Researcher: This site asks a binder to cover exposed hydrophobic side chains on a sheet while satisfying the charges and backbone groups around them. The target is the bacterial thiamine biosynthesis protein ThiS: METVSVNGNIIEWTEGMTVRDVLNVMKYTFKLLIVDVNGEHVKRDQYDTYKVPKNSEVNVIHLMSGG

The starting design is a 94-residue minibinder: SLPDERRKANLARQASAALAAMAARKVRRKGLNPGQGEQLTEKLVRNLRSALEDLIEHEFPKSDEEVLERVAERETKRGRKVIRSAARRAVRAQ

Modelled complex:
């Protein structure tokens, strides 16, 4: 079974899996996120089209806006 | 308005600090020579700048292009200092 690491949490990888799919699996619904795949920043406009390679390390930074 | 500018500056600083901390952890690897340290620093700084610009553009989309550039530049310089320092320490540690 191929996998992806997301902030150290292992999830199943599937062919065609996008950054959006990863965020949905992790239930990361906040708008103020920064996403890094294997050390490369992924822009918000790319979440739906950026295909995550198998065995990738995905890092997600959660920001706080206050108020 | 001033509250929006303050909120933007706070968000950019938070993002820069978090991105720089993540980058600093990645630079703590053995085997870097001085040239590799500088190359890695510049790569991580470009990535940090990209993330800051994307964040600010999407959170404050309309009227802030010149202010956006100024905030992004300031916070990129802040993040660069952290990343460069970590890379130079990693080079010396070998």
């Amino acid at each position: 079974m191929e996998t992806v690491s997301v902030n150290g949490n292992i999830i199943e990888w599937t062919e065609g899996m996008t950054v959006r799919d990863v965020l949905n699996v992790m239930k990361y619904t906040f708008k103020l996120l920064i996403v890094d795949v294997n050390g490369e920043h992924v822009k918000r406009d790319q979440y739906d089209t950026y295909k995550v390679p198998k065995n990738s390390e995905v890092n997600v930074i959660h920001l706080m806006s206050g108020g | 308005s001033l509250p929006d500018e303050r909120r933007k500056a706070n968000l950019a600083r938070q993002a820069s600090a978090a991105l720089a901390a993540m980058a600093a952890r990645k630079v703590r690897r053995k085997g870097l020579n001085p040239g590799q340290g500088e190359q890695l620093t510049e790569k991580l700084v470009r990535n940090l700048r990209s993330a800051l610009e994307d964040l600010i553009e999407h959170e404050f989309p309309k009227s802030d292009e010149e202010v956006l550039e100024r905030v992004a530049e300031r916070e990129t310089k802040r993040g660069r200092k952290v990343i460069r320092s970590a890379a130079r320490r990693a080079v010396r540690a070998q």

How do they meet?

Modeller: Every structure and change in binding here is computed, not measured. The binder's first helix covers target I34, I61 and L63, while its second runs along the polar stretch from target E40 to R44. Each mutant is compared with its parent, the best design so far.

Researcher: Do the binder edits K26Y, N47Y and D54W together impair binding?

Modeller: Yes, predicted binding is severely impaired. In the parent, K26 forms a salt bridge with target D36, N47 hydrogen-bonds to the backbone of target H41, and D54 engages both the backbone and charge of target R44. Aromatic rings cannot replace those salt bridges and may crowd the site, though the mutant has no reliable pose to examine.

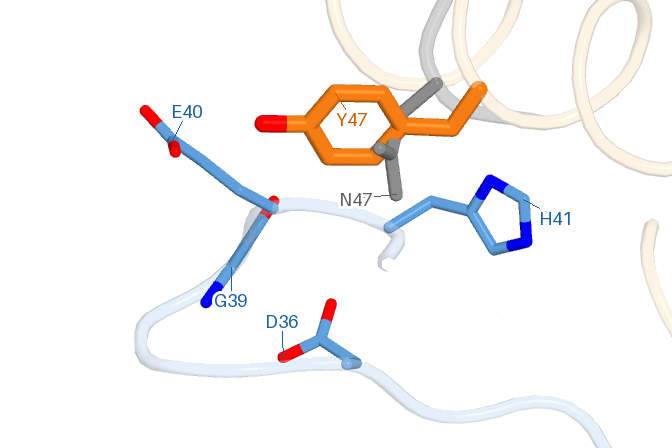
N47Y laid onto the parent's pose near target E40 and H41, with the old side chain gray, the new one orange and target residues blue. These views use one predicted model apiece and draw its polar contacts as dashes; the text goes by what most predictions agree on, which may be fewer bonds.

Researcher: Should the L11R, Q14F, A51D mutant bind worse than the parent?

Modeller: Yes, it is predicted to bind far worse, and its placement is uncertain. Binder L11 and Q14 originally rest against target L63, Q14 also bonds to the backbone of target M64, and A51 meets target H41. Putting charges at two nonpolar contacts could be costly, and phenylalanine cannot supply glutamine's hydrogen bond.

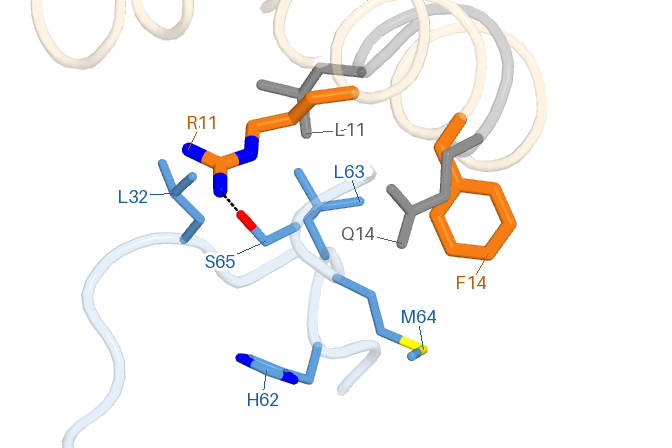
L11R and Q14F beside target L63, M64 and S65.

Researcher: Would swapping the parent for the L19M, D54G mutant improve our hit?

Modeller: No, the prediction is a large setback. Methionine keeps leucine's contacts with target I34 and I61, and binder A51 gains one with I34. Glycine, however, gives up D54's hold on target H41, K43 and R44, and may loosen the helix. That seems the likelier cause, although the edits are not separated.

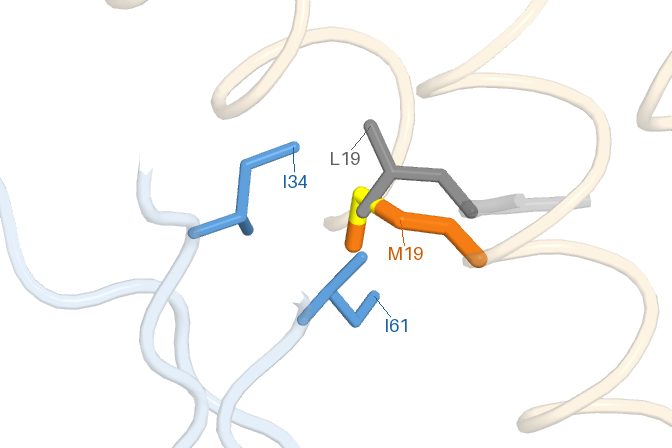
L19M beside target I34 and I61.

Researcher: Characterise the binding outcome of M22R, G31R and N47M.

Modeller: Predicted binding is about unchanged, so the parent stays. R22 still lies against target I61 and forms a salt bridge with target D36 while binder K26 loses its own, possibly an even trade. M47 touches target H41 without asparagine's backbone bond. Binder position 31, in a loop, makes no lasting contact either way.

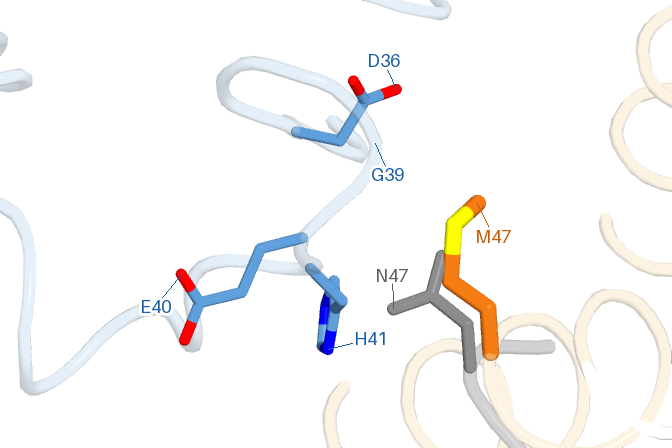
N47M near target G39, E40 and H41.

Researcher: Is it true that Q14M, N47Q and H58E would leave binding unaffected?

Modeller: No, predicted binding drops sharply. M14 and Q47 only graze the target, losing the bonds to its M64 and H41 backbones. E58 lies against target R44 as histidine does, without forming a salt bridge. Binder L11, A15 and A18 also lose their packing, suggesting that the first helix is less well seated.

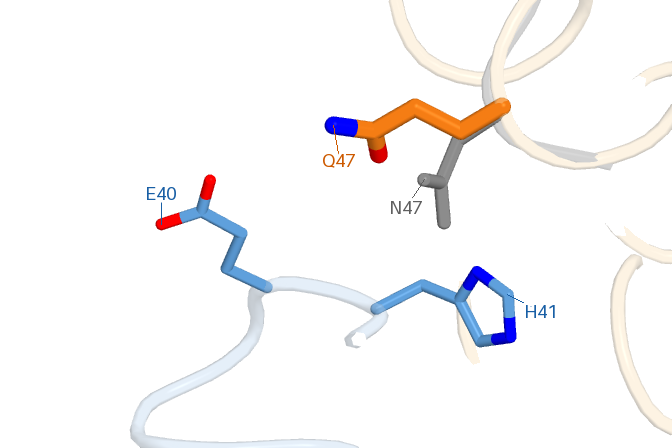
N47Q near target E40 and H41, with the parent laid onto the mutant's pose.

Researcher: Does the D54Y, H58S, E59K mutant hold the target more tightly?

Modeller: Seemingly not; its modelled grip loosens greatly, and no dependable pose emerges. In the parent, D54 and H58 meet target R44, and E59 touches target L32. Removing two acids and adding a lysine plausibly makes this helix a poor partner for the positive target K43 and R44.

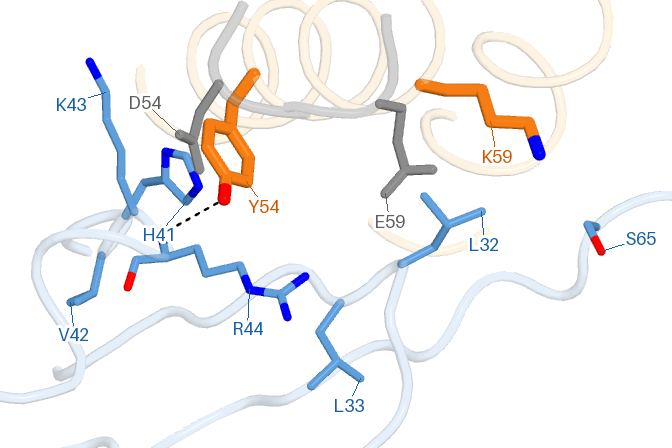
D54Y and E59K with target L32, H41, K43 and R44.

Researcher: Do Q14V and L32M impair binding?

Modeller: No, they greatly improve predicted binding, and this mutant becomes the parent. Valine keeps a nonpolar contact with target L63 but loses the bond to target M64. Binder position 32, in a loop, has no steady contact before or after. Elsewhere, binder A51 and L55 gain target I34, and E53 pairs with target K43, while binder L11, L19 and M22 each lose a contact. The binder may be settling differently, but neither edit can be credited alone.

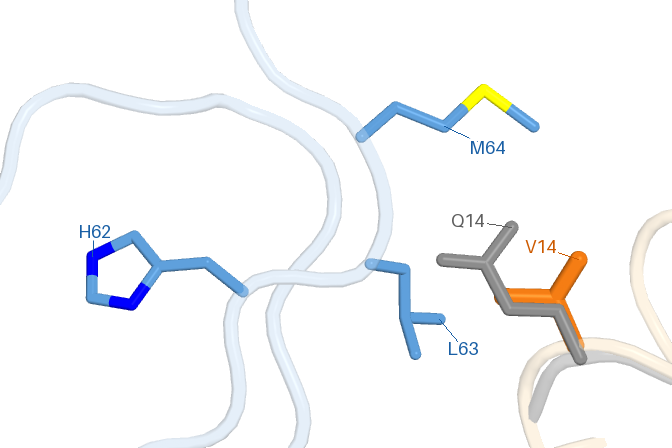
Q14V beside target H62, L63 and M64.

Researcher: Should the L11F, K26L mutant bind worse than this new parent?

Modeller: Yes, it is expected to bind far worse. In the parent, L11 only brushes target L32 and L63, and K26 only brushes target E57 and N59. Such light contacts do not explain the drop, and the mutant cannot be placed reliably. The ring may be too bulky, or leucine may suit its polar neighbours poorly.

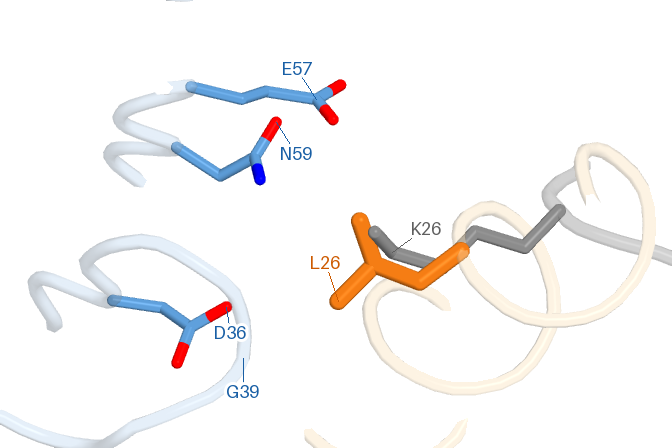
K26L near target D36, E57 and N59.

Researcher: Would adopting E53D and E59F improve our hit?

Modeller: No, that is a large predicted setback. Aspartate keeps the charge but apparently lacks the reach for E53's salt bridge with target K43. F59 adds target K31 and R44 to the existing L32 contact. Binder L19 and K26 regain contacts, but V14 and L55 lose theirs, and binder E57 approaches the likewise negative target D45. Broader packing at one position need not help the whole interface.

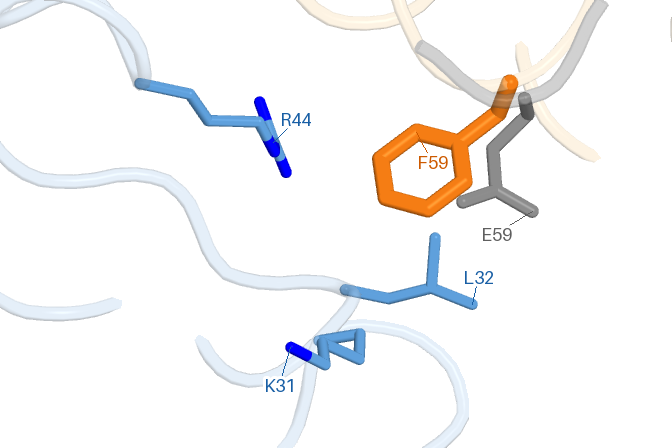
E59F with target K31, L32 and R44.

Researcher: Characterise the outcome of N47H with D54R.

Modeller: Predicted binding is heavily impaired, with no trustworthy pose. The parent's N47 and D54 bond to the backbones of target G39 and R44, respectively. Histidine may not reproduce asparagine's geometry, and arginine probably meets repulsion from target K43 and R44.

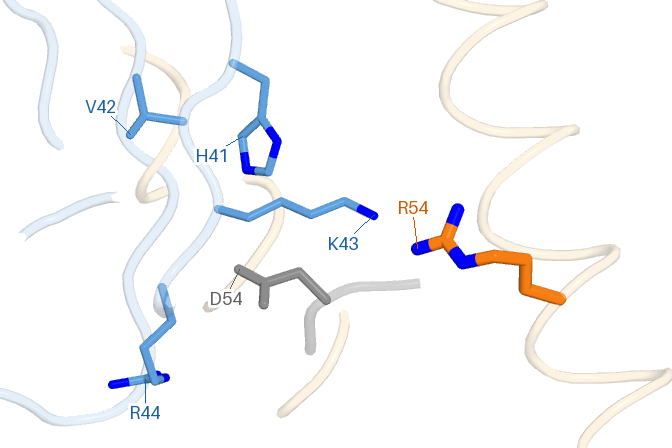
D54R laid onto the parent's pose near target H41, K43 and R44.

Researcher: Is it true that K8L, V14Q and G31R would leave binding unaffected?

Modeller: No, predicted binding rises, and all three edits pass into the new parent. The restored glutamine trades valine's contact with target L63 for packing and a backbone bond at target M64. Binder R7 now bonds to target S65 and L11 returns to target L63, perhaps outweighing L55's lost contact with target I34 and binder E57's approach to target D45. Binder positions 8 and 31 have no stable contacts before or after, so any contribution is presumably indirect.

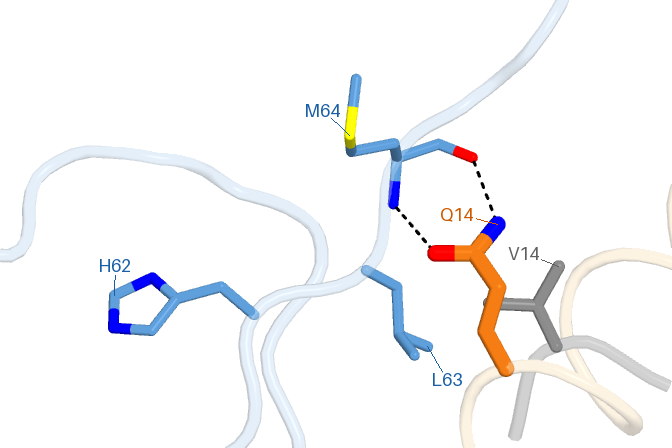
V14Q beside target H62, L63 and M64.

Researcher: Does the K26E, E59M mutant hold on more tightly?

Modeller: Seemingly not; its modelled grip stays similar, and the parent is kept. K26 scarcely reaches target E57, and glutamate puts a like charge there. M59 loses the salt bridge with target R44 but lies against target K31, L32 and R44, which may compensate.

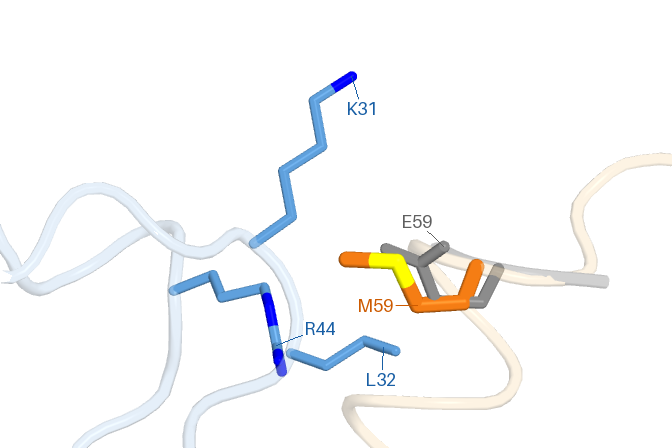
E59M with target K31, L32 and R44.

Researcher: Do A15V, L19Q and E57Q impair binding?

Modeller: No, predicted binding is left intact, though with no gain to carry forward. The larger V15 makes fuller contact with target L63, while polar Q19 loses most of leucine's contact with target I61. Q57 removes the like charge beside target D45. These gains and losses may cancel.

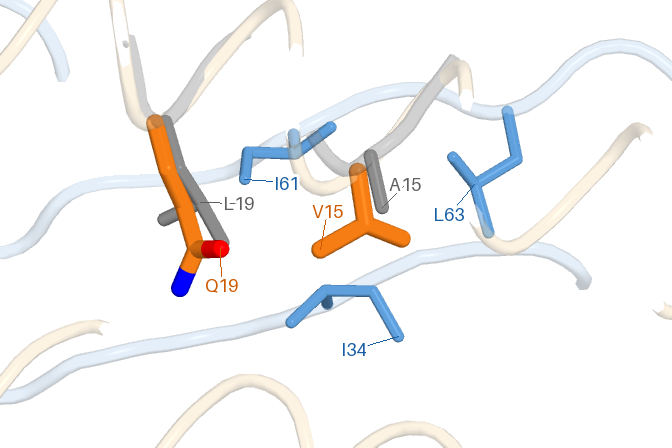
A15V and L19Q beside target I34, I61 and L63.

Researcher: As we decide what to keep, should the Q14L, L55Y mutant bind worse than the parent?

Modeller: Yes, it is predicted to bind worse. Tyrosine presses against target L32 and L63, which L55 only skims. But L14 touches target S65 and cannot make glutamine's bond to target M64, while binder R7 and L11 lose their holds on target S65 and L63. The added packing apparently does not cover those losses.

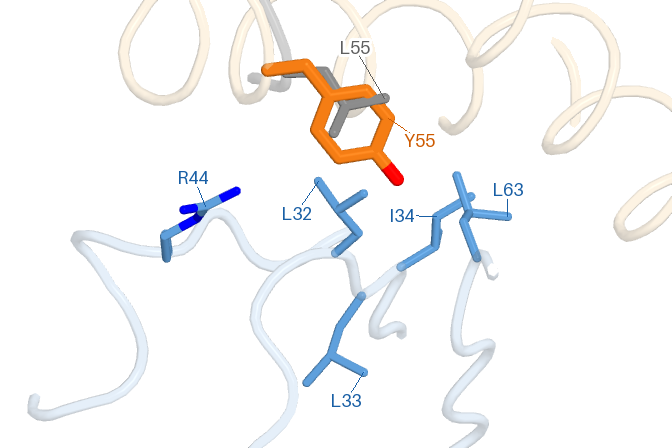
L55Y with target L32, I34, R44 and L63.

Researcher: Would switching to the R7M, D54Q mutant improve our hit?

Modeller: No, it is a predicted setback. Methionine loses arginine's hydrogen bond to target S65. Q54 preserves aspartate's contact with target K43 and its bond to the R44 backbone, but offers these basic residues no negative charge. Binder A51 also leaves target H41, and H58 loses its bond to target D45. Either edit could be responsible.

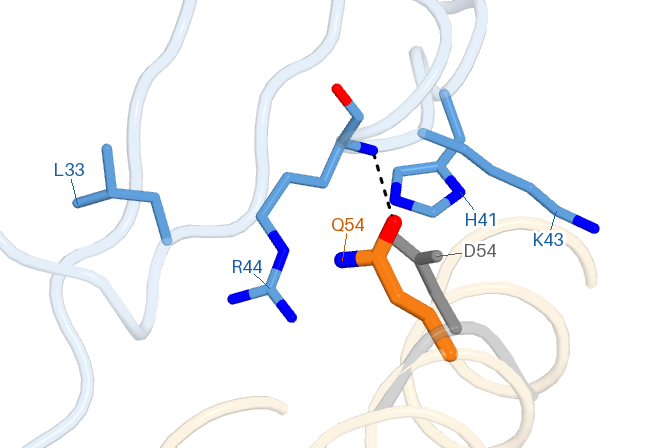
D54Q near target H41, K43 and R44.

Researcher: Characterise the outcome of H58R with E59S.

Modeller: Computed binding is greatly impaired. R58 exchanges histidine's bond to target D45 for one to the backbone of target L33, and brings a positive charge close to target R44. The short S59 loses glutamate's salt bridge with that arginine and most of its contact with target L32. Together they probably upset the local charge balance.

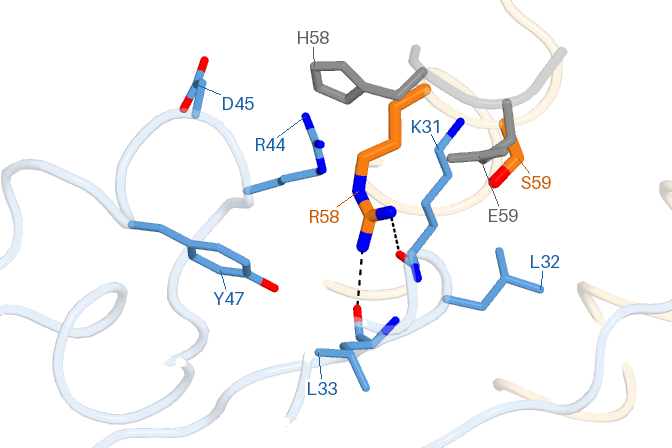
H58R and E59S with target L32, L33, R44 and D45.

Researcher: Which design is best overall?

Modeller: The one produced by K8L, V14Q and G31R: SLPDERRLANLARQASAALAAMAARKVRRKRMNPGQGEQLTEKLVRNLRSALEDLIEHEFPKSDEEVLERVAERETKRGRKVIRSAARRAVRAQ

It has a confidently modelled interface and is predicted to bind far better than the start. Since position 14 returns to glutamine, its net edits are K8L, G31R and L32M. None makes steady contact with the target, so their own contacts do not explain the gain.

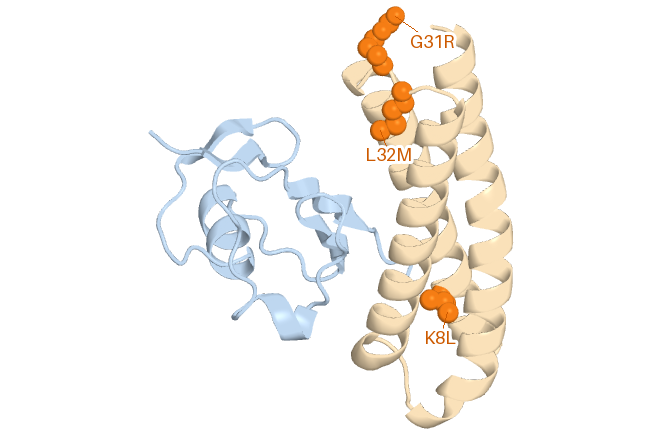
The final complex, with the target pale blue, the binder pale orange and the K8L, G31R and L32M side chains as orange spheres.

Researcher: What does this target want from a binder?

Modeller: Because the edits come in groups, preferences at single positions are inferences. On the first helix, the predictions favor nonpolar L11, A18, L19 and M22 over target L63 and I61, with Q14 and R7 hydrogen-bonding to target M64 and S65. There is some latitude, since V14, Q19 and R22 each appear in mutants that fare at least as well as their parents.

On the second helix, they favor compact N47, S50 and A51 around target H41, aspartate at 54 beside target K43 and R44, and histidine at 58 beside target R44 and D45. Position 59 seems to suit glutamate or methionine, both long enough to reach target L32. Every mutant that replaces D54 or H58, or introduces phenylalanine, tyrosine or tryptophan, is predicted to bind worse. The predictions favor avoiding those edits, preserving the hydrogen bonds to the target's backbone, and keeping positive charge away from target K43 and R44.